# Changing a nanobody against CutA, step by step

The target is the divalent-cation tolerance protein CutA from a Euryarchaeota archaeon.

Target sequence: MGNILWLLKTTLPDSWREFEVTSFAQTLVESGAACVQHHKVSSTYKWEGQVQSDTEWSLQVKVSDSNKQSVISKIEEEHPYDVPQIVIHECDASADYSEWVNSQ

Starting nanobody, numbered sequentially rather than by an antibody scheme: QVQLQESGGGLVQAGGSLRLSCAASGSDLTFKGMGWYRQAPGKLRELVAAIIGGSIETYADSVKGRFTISRDNAKNTVYLQMNSLKAEDTAVYYCNAEHMKVRIATHYWGQGTQVTVSS

Co-folded model of the target and the binder:
């Protein structure tokens, strides 16, 4: 079964303008990501004992197994946080789309 | 204890150039965000230019094309090359370094360096 791709999820601070988010995404594509999508989200989380709620950029990264690690490393390198969100999903995808991702 | 030391300010005629430097010391932290803000008398402190994240640059619209930010990671130093200076660039320029753990930013500030553009 060769219809596998990887979906990485990370976030960026709301204070970044969309141009800066797109610049970050470009560095990931240059490191082997096939596609990077972004959108605003509302996040609720606990920080130092207090529940916080604010907005941030959510990024979704499609990448092949062979490029996955280089893209993860680029996220760590370029990310403004010491401990960035990097959530990794192994996904089944439609055959033609997974083939395109895996050829990148 | 983090310390930021600015240098390179001074008096310059309109159309001239200056280069500001800011060196960070007193911490093992690698700052992924470093840059420059400025404050003129009676005005709010405003962003001039910064390197955010690892390598991404941001500029205020008023300085695009005239100012260039750069950094030397080995020296933990950020530079601001200011060309084609105008009277409205007169301000105290503050170095800023930003450390973000998960989401919350801590900002470190220098004491500022005066830039005066005479016409």
């Amino acid at each position: 079964m060769g219809n596998i791709l990887w979906l990485l999820k990370t976030t960026l601070p709301d204070s970044w303008r969309e141009f800066e988010v797109t610049s970050f995404a470009q560095t990931l594509v240059e490191s082997g990501a096939a596609c990077v999508q972004h959108h605003k989200v509302s996040s609720t989380y606990k920080w130092e004992g207090q529940v916080q709620s604010d907005t941030e950029w959510s990024l979704q990264v499609k990448v092949s197994d062979s490029n996955k690690q280089s893209v993860i490393s680029k996220i760590e390198e370029e990310h403004p946080y010491d401990v960035p969100q990097i959530v990794i999903h192994e996904c089944d995808a439609s055959a033609d789309y997974s083939e395109w991702v895996n050829s990148q | 204890q983090v310390q930021l030391q600015e240098s390179g300010g001074g008096l310059v005629q309109a159309g001239g150039s200056l280069r500001l430097s800011c060196a960070a010391s007193g911490s093992d932290l690698t700052f992924k965000g470093m840059g420059w803000y400025r404050q003129a008398p009676g005005k709010l402190r405003e962003l001039v230019a910064a390197i955010i994240g690892g390598s991404i640059e941001t500029y205020a619209d008023s300085v695009k094309g005239r100012f260039t930010i750069s950094r030397d990671n080995a020296k933990n130093t950020v530079y601001l090359q200011m060309n084609s200076l105008k009277a409205e660039d007169t301000a105290v320029y503050y170095c800023n370094a930003e450390h973000m753990k998960v989401r919350i930013a801590t900002h470190y500030w220098g004491q500022g360096t005066q830039v005066t553009v005479s016409s």

Every structure and every effect on binding here is a computational prediction, not a measurement.

1. The first step makes G54N and S55N in the binder's CDR2 loop. Both original residues hydrogen-bond to target E78, G54 from backbone to backbone. Swapping in the asparagines is predicted to leave a much weaker binder. The variant has no reliable pose, and the starting design stays. Larger side chains may disturb the loop's close approach to E78.

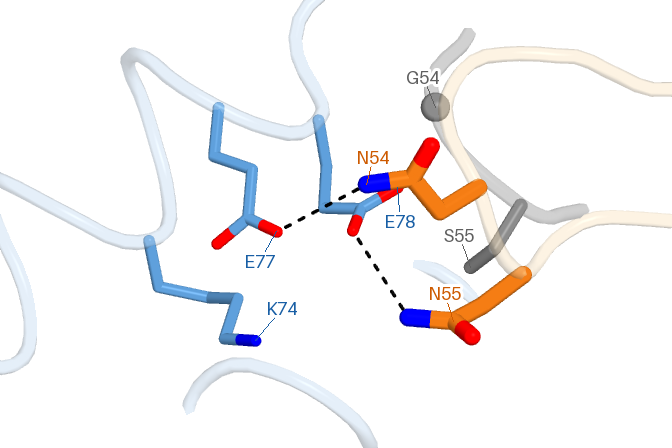
Binder changes G54N and S55N, with old side chains in gray, new ones in orange, and target K74, E77 and E78 in blue. Only one of the repeated predictions is pictured each time, with dashes for its possible hydrogen bonds; the text follows the consensus of the predictions, so the two can differ.

2. Next come G53L, S55N and, in CDR3, R103H. G53 only grazes the target, S55 bonds to target E78, and R103 lies against target Y45 and Y81 while forming salt bridges with D54 and E56. In the prediction, these changes strongly disfavor binding, and no clear pose emerges. Histidine is shorter than arginine and mostly neutral, so lost charge pairing is one plausible cause.

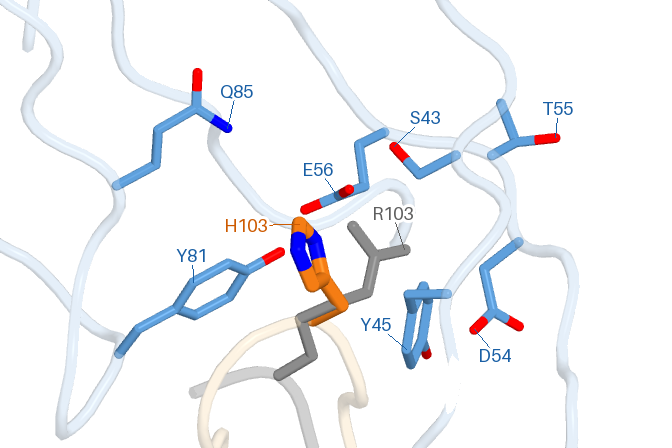
Binder change R103H among target Y45, D54, E56 and Y81.

3. Consider I56N with R103I. I56 rests on target W16, E20, S23 and F24, while R103 pairs with target D54 and E56. The combination is expected to worsen binding greatly, and the binder cannot be placed with confidence. Either change could be responsible: one puts a polar group on a largely greasy patch, and the other puts a hydrocarbon beside acids.

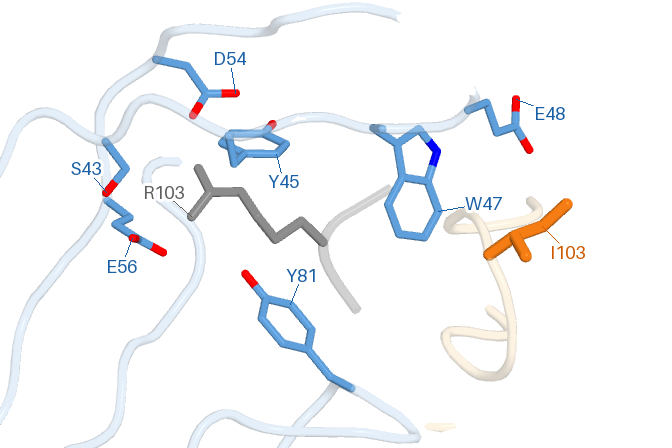
Binder change R103I, overlaid on the earlier pose, with target Y45, D54, E56 and Y81.

4. This step combines G54A and S55N, at the positions that hold target E78, with V102S, where valine leans on target W47. As modelled, the variant falls far short of the best design so far and has no dependable pose. Serine offers an indole ring little nonpolar surface, though S55N, shared with steps 1 and 2, is also a suspect.

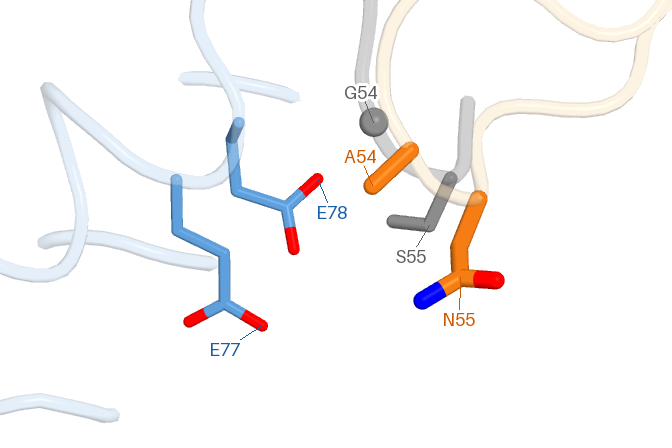
Binder changes G54A and S55N beside target E77 and E78.

5. I52L alters a contact with target W16 and E20, and R103P replaces the arginine that bridges to target D54 and E56. Swapping in this pair is predicted to weaken binding severely, leaving the pose unresolved. Proline seems the likelier culprit, since it removes the charge and constrains the backbone, whereas leucine closely resembles isoleucine.

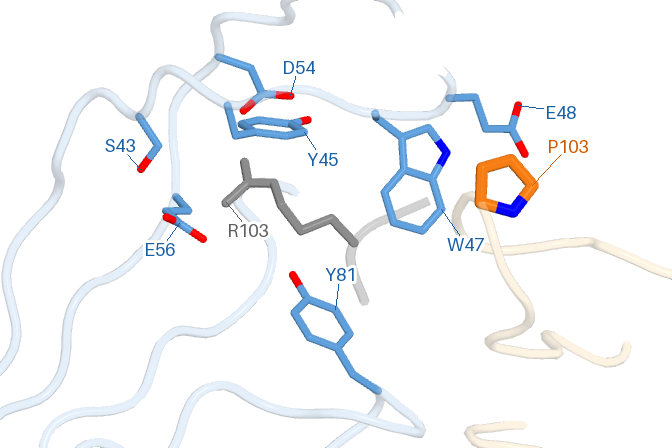
Binder change R103P, overlaid on the earlier pose, near target Y45, D54, E56 and Y81.

6. T58S trims a threonine that hydrogen-bonds to target R17 and E20, and R103G removes the side chain lying among target Y45, D54, E56 and Y81. Together they weigh heavily against computed binding, and no trustworthy complex forms. Serine keeps the hydroxyl, so suspicion falls mainly on the missing arginine.

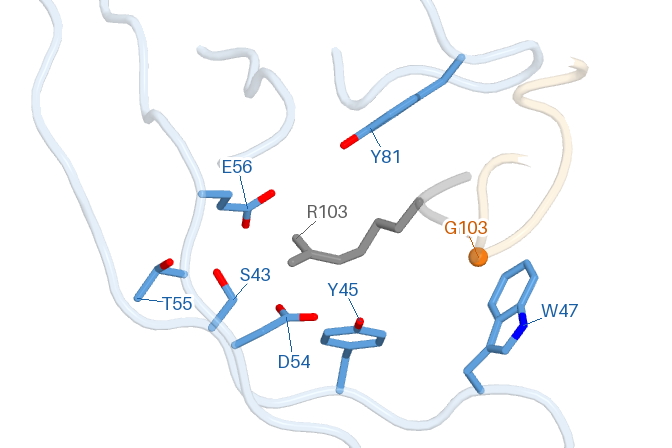
Binder change R103G, set on the earlier pose, with target Y45, D54, E56 and Y81.

7. Now take G53A, S55V and T58I, all in CDR2. G53 sits at the edge of contact, S55 hydrogen-bonds to target E78, and T58 does the same with target R17 and E20. The set is expected to make binding much worse, and its pose is uncertain. Trading hydroxyls for hydrocarbon probably deprives those charged target residues of partners.

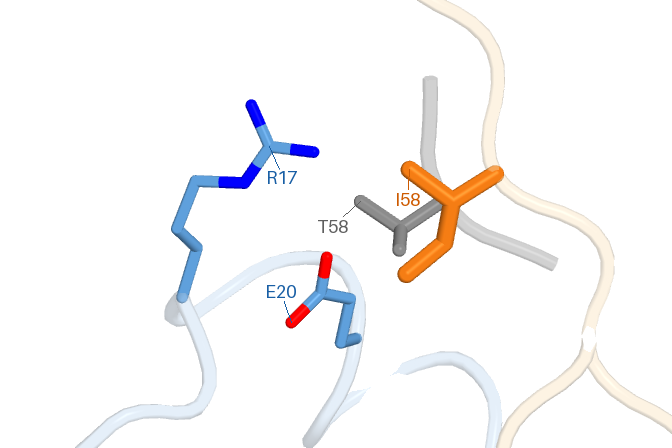
Binder change T58I next to target R17 and E20.

8. K32E, K101Q and I104V come together. In CDR1, K32 hydrogen-bonds to the backbone of target E76 and H79; K101 pairs its backbone with target D82 and V83, and I104 touches target W47. The variant badly underperforms the best design so far in the prediction, with no settled pose. Charge reversal may matter most, because glutamate cannot donate hydrogen bonds to backbone carbonyls.

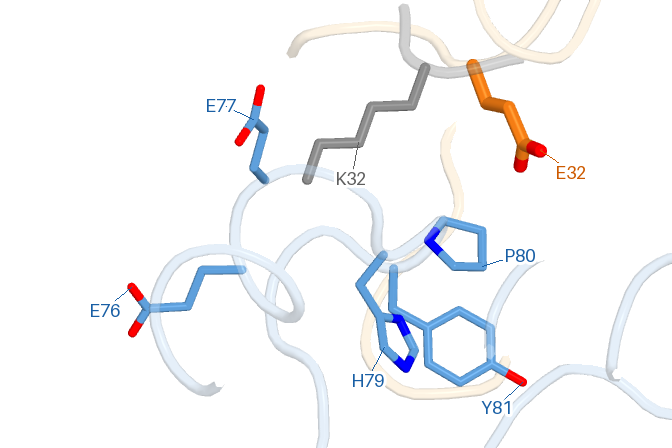
Binder change K32E by target E76, H79 and P80.

9. G54K and K101M both alter residues that bond through their backbones, G54 to target E78 and K101 to target D82 and V83. Putting them in yields a far weaker predicted binder that cannot be reliably positioned. Backbone bonds can in principle survive a new side chain, so the contacts do not explain this result.

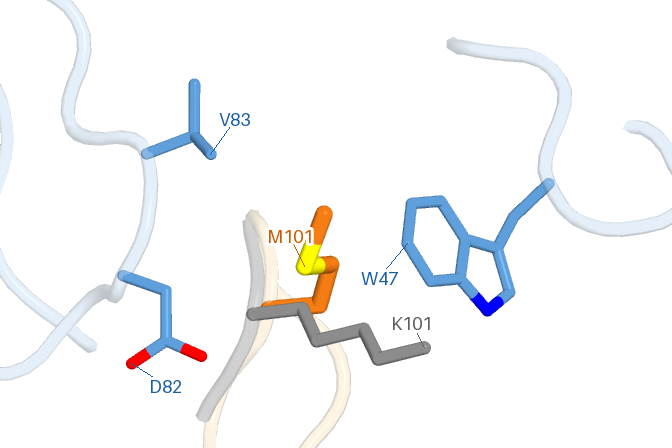
Binder change K101M with target W47, D82 and V83.

10. T58S returns, now with V102M. T58 bonds to target R17 and E20, and V102 sits against target W47. These changes favor binding in the prediction, and both are carried forward. S58 keeps the bond to E20, while M102 touches W47 and adds a backbone hydrogen bond to target D82. Binder D61 also gains a salt bridge with target R17. The added polar contacts may account for the gain, and the result points further to R103G as the problem in step 6.

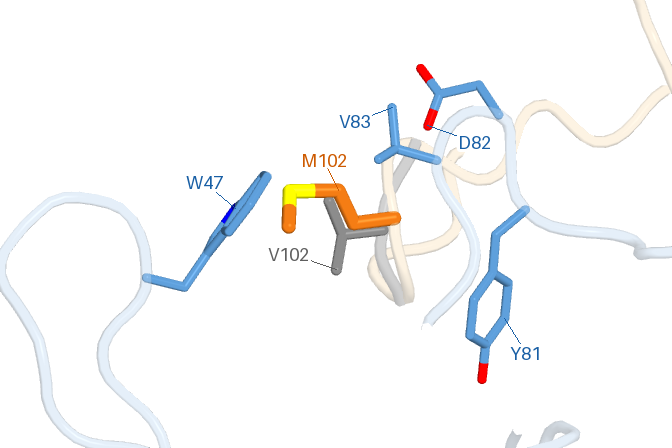
Binder change V102M among target W47, Y81, D82 and V83.

11. Consider I56V and M100R. I56 covers target W16, E20, S23 and F24; M100 rests on target P13, P80 and Y81 and pairs its backbone with D82. The pair is expected to improve binding and joins the best design so far. V56 reaches the same residues, and R100 keeps all but P80, while binder S58 stops packing against target E20. The contacts show no obvious gain, though a positive charge may suit this acidic target.

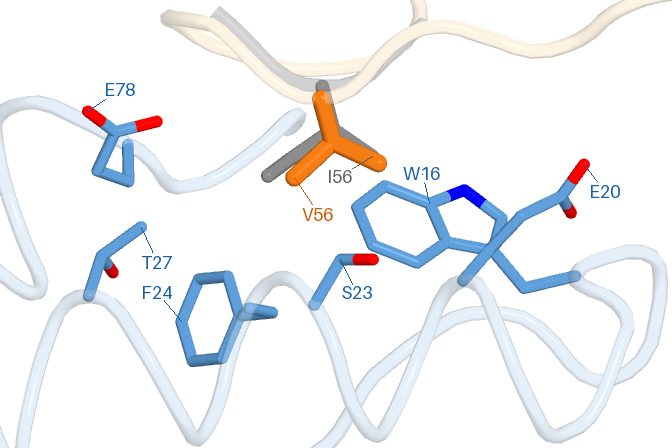
Binder change I56V against target W16, E20, S23 and F24.

12. The next changes are V56P, Y59T and K101R. V56 occupies the patch around target W16 and F24, the backbone of Y59 bonds to target R17, and K101 runs alongside target D82 and V83. Computed binding trails the best design so far by a wide margin, without a convincing pose. Proline may distort CDR2, but its effect cannot be separated from the others.

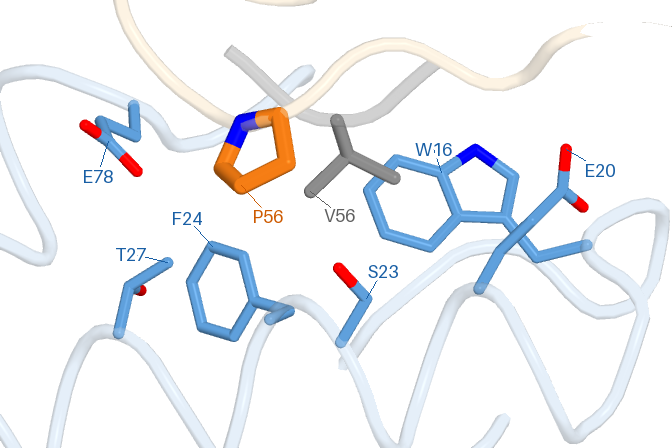
Binder change V56P facing target W16, E20, S23 and F24.

13. This step makes I52L, E57I and H107N. I52 lies against target W16 and E20, E57 just brushes E20, and H107 has no lasting target contact. Swapping in all three gives a stronger predicted binder, and they are kept. L52 holds the same partners, I57 and N107 make no consistent contact, and binder R103 regains packing against target E56. Removing an acid near E20 may ease repulsion, or leucine may simply fit better.

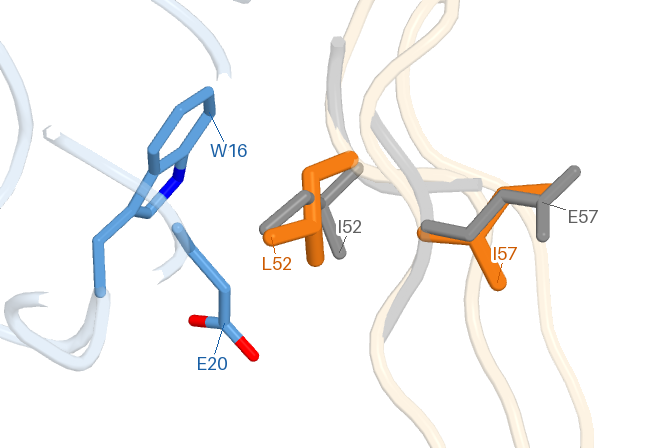
Binder changes I52L and E57I near target W16 and E20.

14. L52E and G53L change neighbors in CDR2. L52 sits on target W16 and E20, and G53 skims the target stretch from E77 to P80. The pair sharply disfavors modelled binding, and no firm pose is found. Glutamate would bring a like charge toward E20, and leucine may not fit where glycine was.

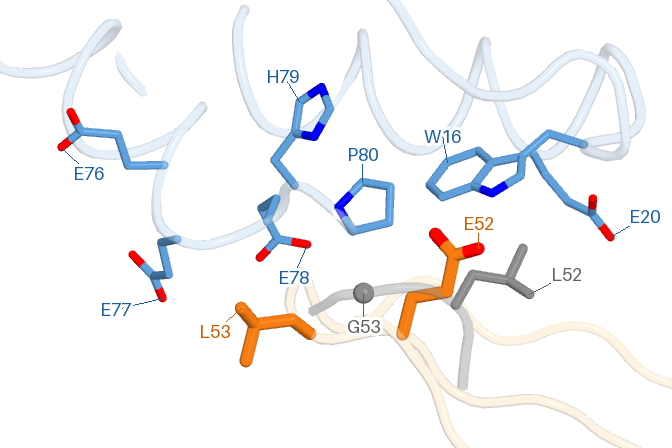
Binder changes L52E and G53L, overlaid on the earlier pose, with target W16, E20, E78 and P80.

15. Take K32V, S55D and V56I. K32 bonds to the backbone of target E76 and H79, S55 bonds to target E78, and V56 contacts the target's W16 and F24 patch. The trio is expected to worsen binding markedly, leaving the pose in doubt. Isoleucine occupied position 56 in earlier designs, so the likelier causes are the lost lysine amine and an acid placed beside E78.

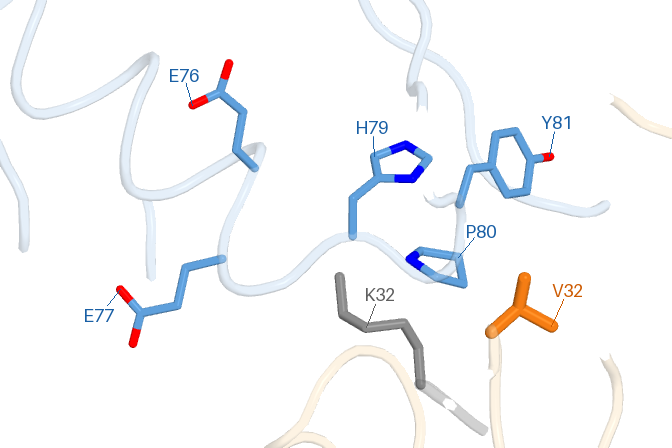
Binder change K32V, set on the earlier pose, by target E76, H79 and P80.

16. S58D replaces a hydrogen-bond partner of target R17 and E20, and R100W replaces the arginine on target P13 and Y81. In the prediction, the variant performs far below the best design so far. D58 forms a salt bridge with R17 but sits close to the like charge of E20, and W100 adds packing on target P80. Meanwhile binder Y59 loses its bond to R17, and binder H99 and K101 lose theirs to target D82. Repulsion and lost hydrogen bonds seem to outweigh the additions.

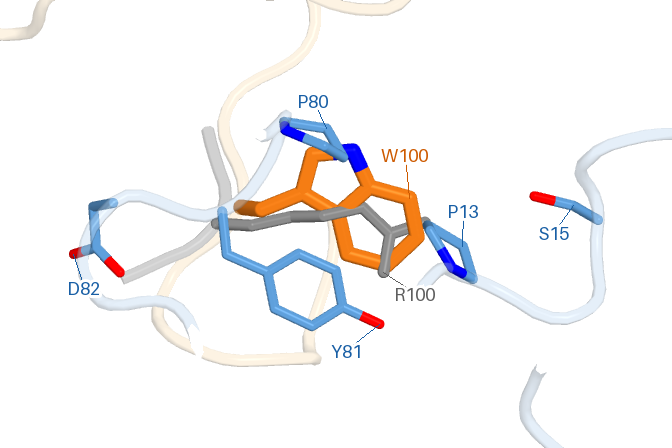
Binder change R100W among target P13, P80, Y81 and D82.

17. K32R, G54R and I104P span all three loops. K32 holds the backbone of target E76 and H79, G54 holds that of target E78, and I104 touches target Y45 and W47. Swapping them in is predicted to leave a weaker binder. R32 adds a bond to the backbone of target E77, and R54 forms a salt bridge with E77 while keeping the E78 bond. However, R54 also nears the positive target K74, and P104 loses Y45, either of which could tip the balance.

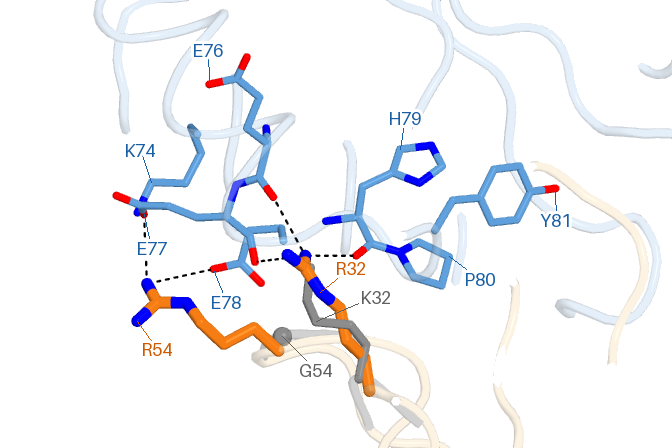
Binder changes K32R and G54R with target K74, E76, E77, E78 and H79.

18. K32E is now paired with R100Y. K32 bonds to the backbone of target E76 and H79, and R100 pairs its backbone with target D82. These changes strongly disfavor predicted binding. E32 retains only packing against target P80. Y100 rests on target P13, P80 and Y81 but loses the D82 bond, and binder H99 and K101 lose their hydrogen bonds to that loop too. As in step 16, a bulky ring at position 100 may push CDR3 out of alignment.

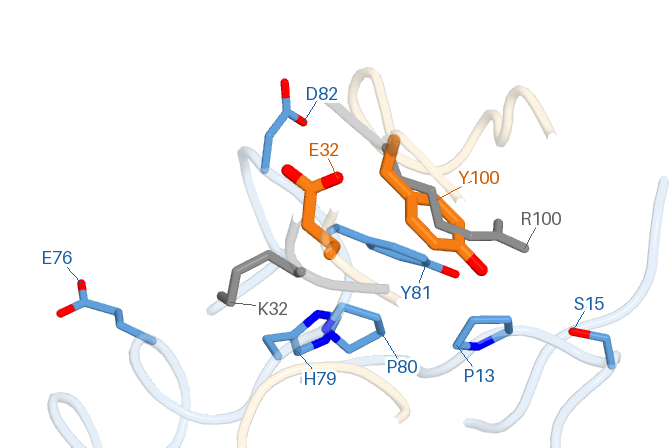
Binder changes R100Y and K32E near target P13, E76, H79, P80, Y81 and D82.

19. Consider L52A with G54R. L52 contacts target W16 and E20, and G54 bonds to the backbone of target E78. The pair is expected to make binding much worse. R54 again keeps that bond and forms a salt bridge with target E77, but A52 reaches only W16. Binder S58 picks up target F19, while binder Y59 loses its bond to target R17. Alanine may be too small to keep CDR2 seated, though R54 could share the blame.

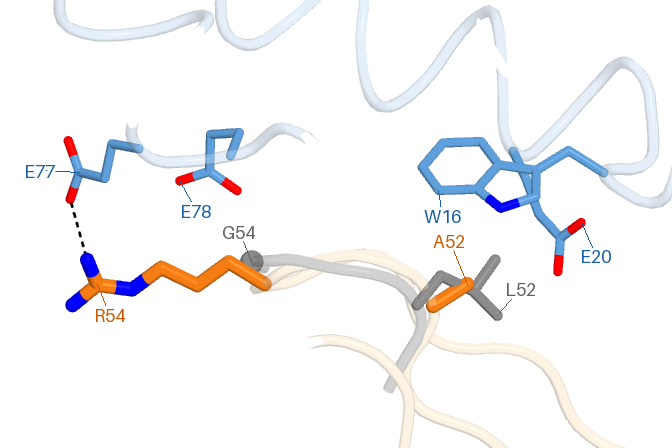
Binder changes G54R and L52A with target W16, E20, E77 and E78.

The best design overall comes from step 13. It carries I52L, I56V, E57I, T58S, M100R, V102M and H107N, has a confidently modelled interface, and is predicted to bind far better than the start.

Final sequence: QVQLQESGGGLVQAGGSLRLSCAASGSDLTFKGMGWYRQAPGKLRELVAAILGGSVISYADSVKGRFTISRDNAKNTVYLQMNSLKAEDTAVYYCNAEHRKMRIATNYWGQGTQVTVSS

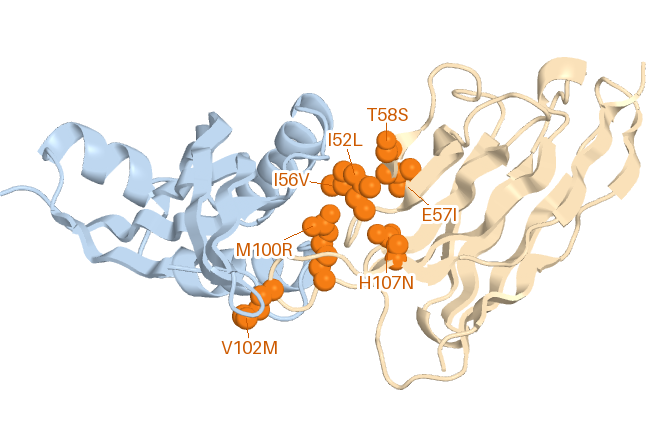
The final complex, with the target in pale blue, the binder in pale orange and side chains that differ from the start as orange spheres.

What does CutA want from a binder? Every step changes several residues, so preferences at single positions are inferences. In CDR1 and CDR2, the predictions favor a positive hydrogen-bond donor at 32 for the backbone of target E76 and H79, and medium aliphatic side chains at 52 and 56 for the patch around target W16. They favor small residues at 53 to 55, where glycine, glycine and serine lie close to target E78, and a small hydroxyl side chain at 58 between target R17 and E20.

In CDR3, they favor intact backbone pairing from positions 100 and 101 to target D82 and V83, with a flexible side chain such as arginine at 100. Nonpolar residues at 102 and 104 suit target V83, Y45 and W47. Arginine at 103 serves both the target's acids, D54 and E56, and its rings, Y45 and Y81.

The predictions disfavor designs with acids at binder positions 32, 52, 55 or 58, larger residues at 53 to 55, aromatic rings at 100, prolines at the contact positions tried, or a replacement for R103. An extra salt bridge or packing contact appears to be a poor trade when it costs the existing backbone hydrogen bonds.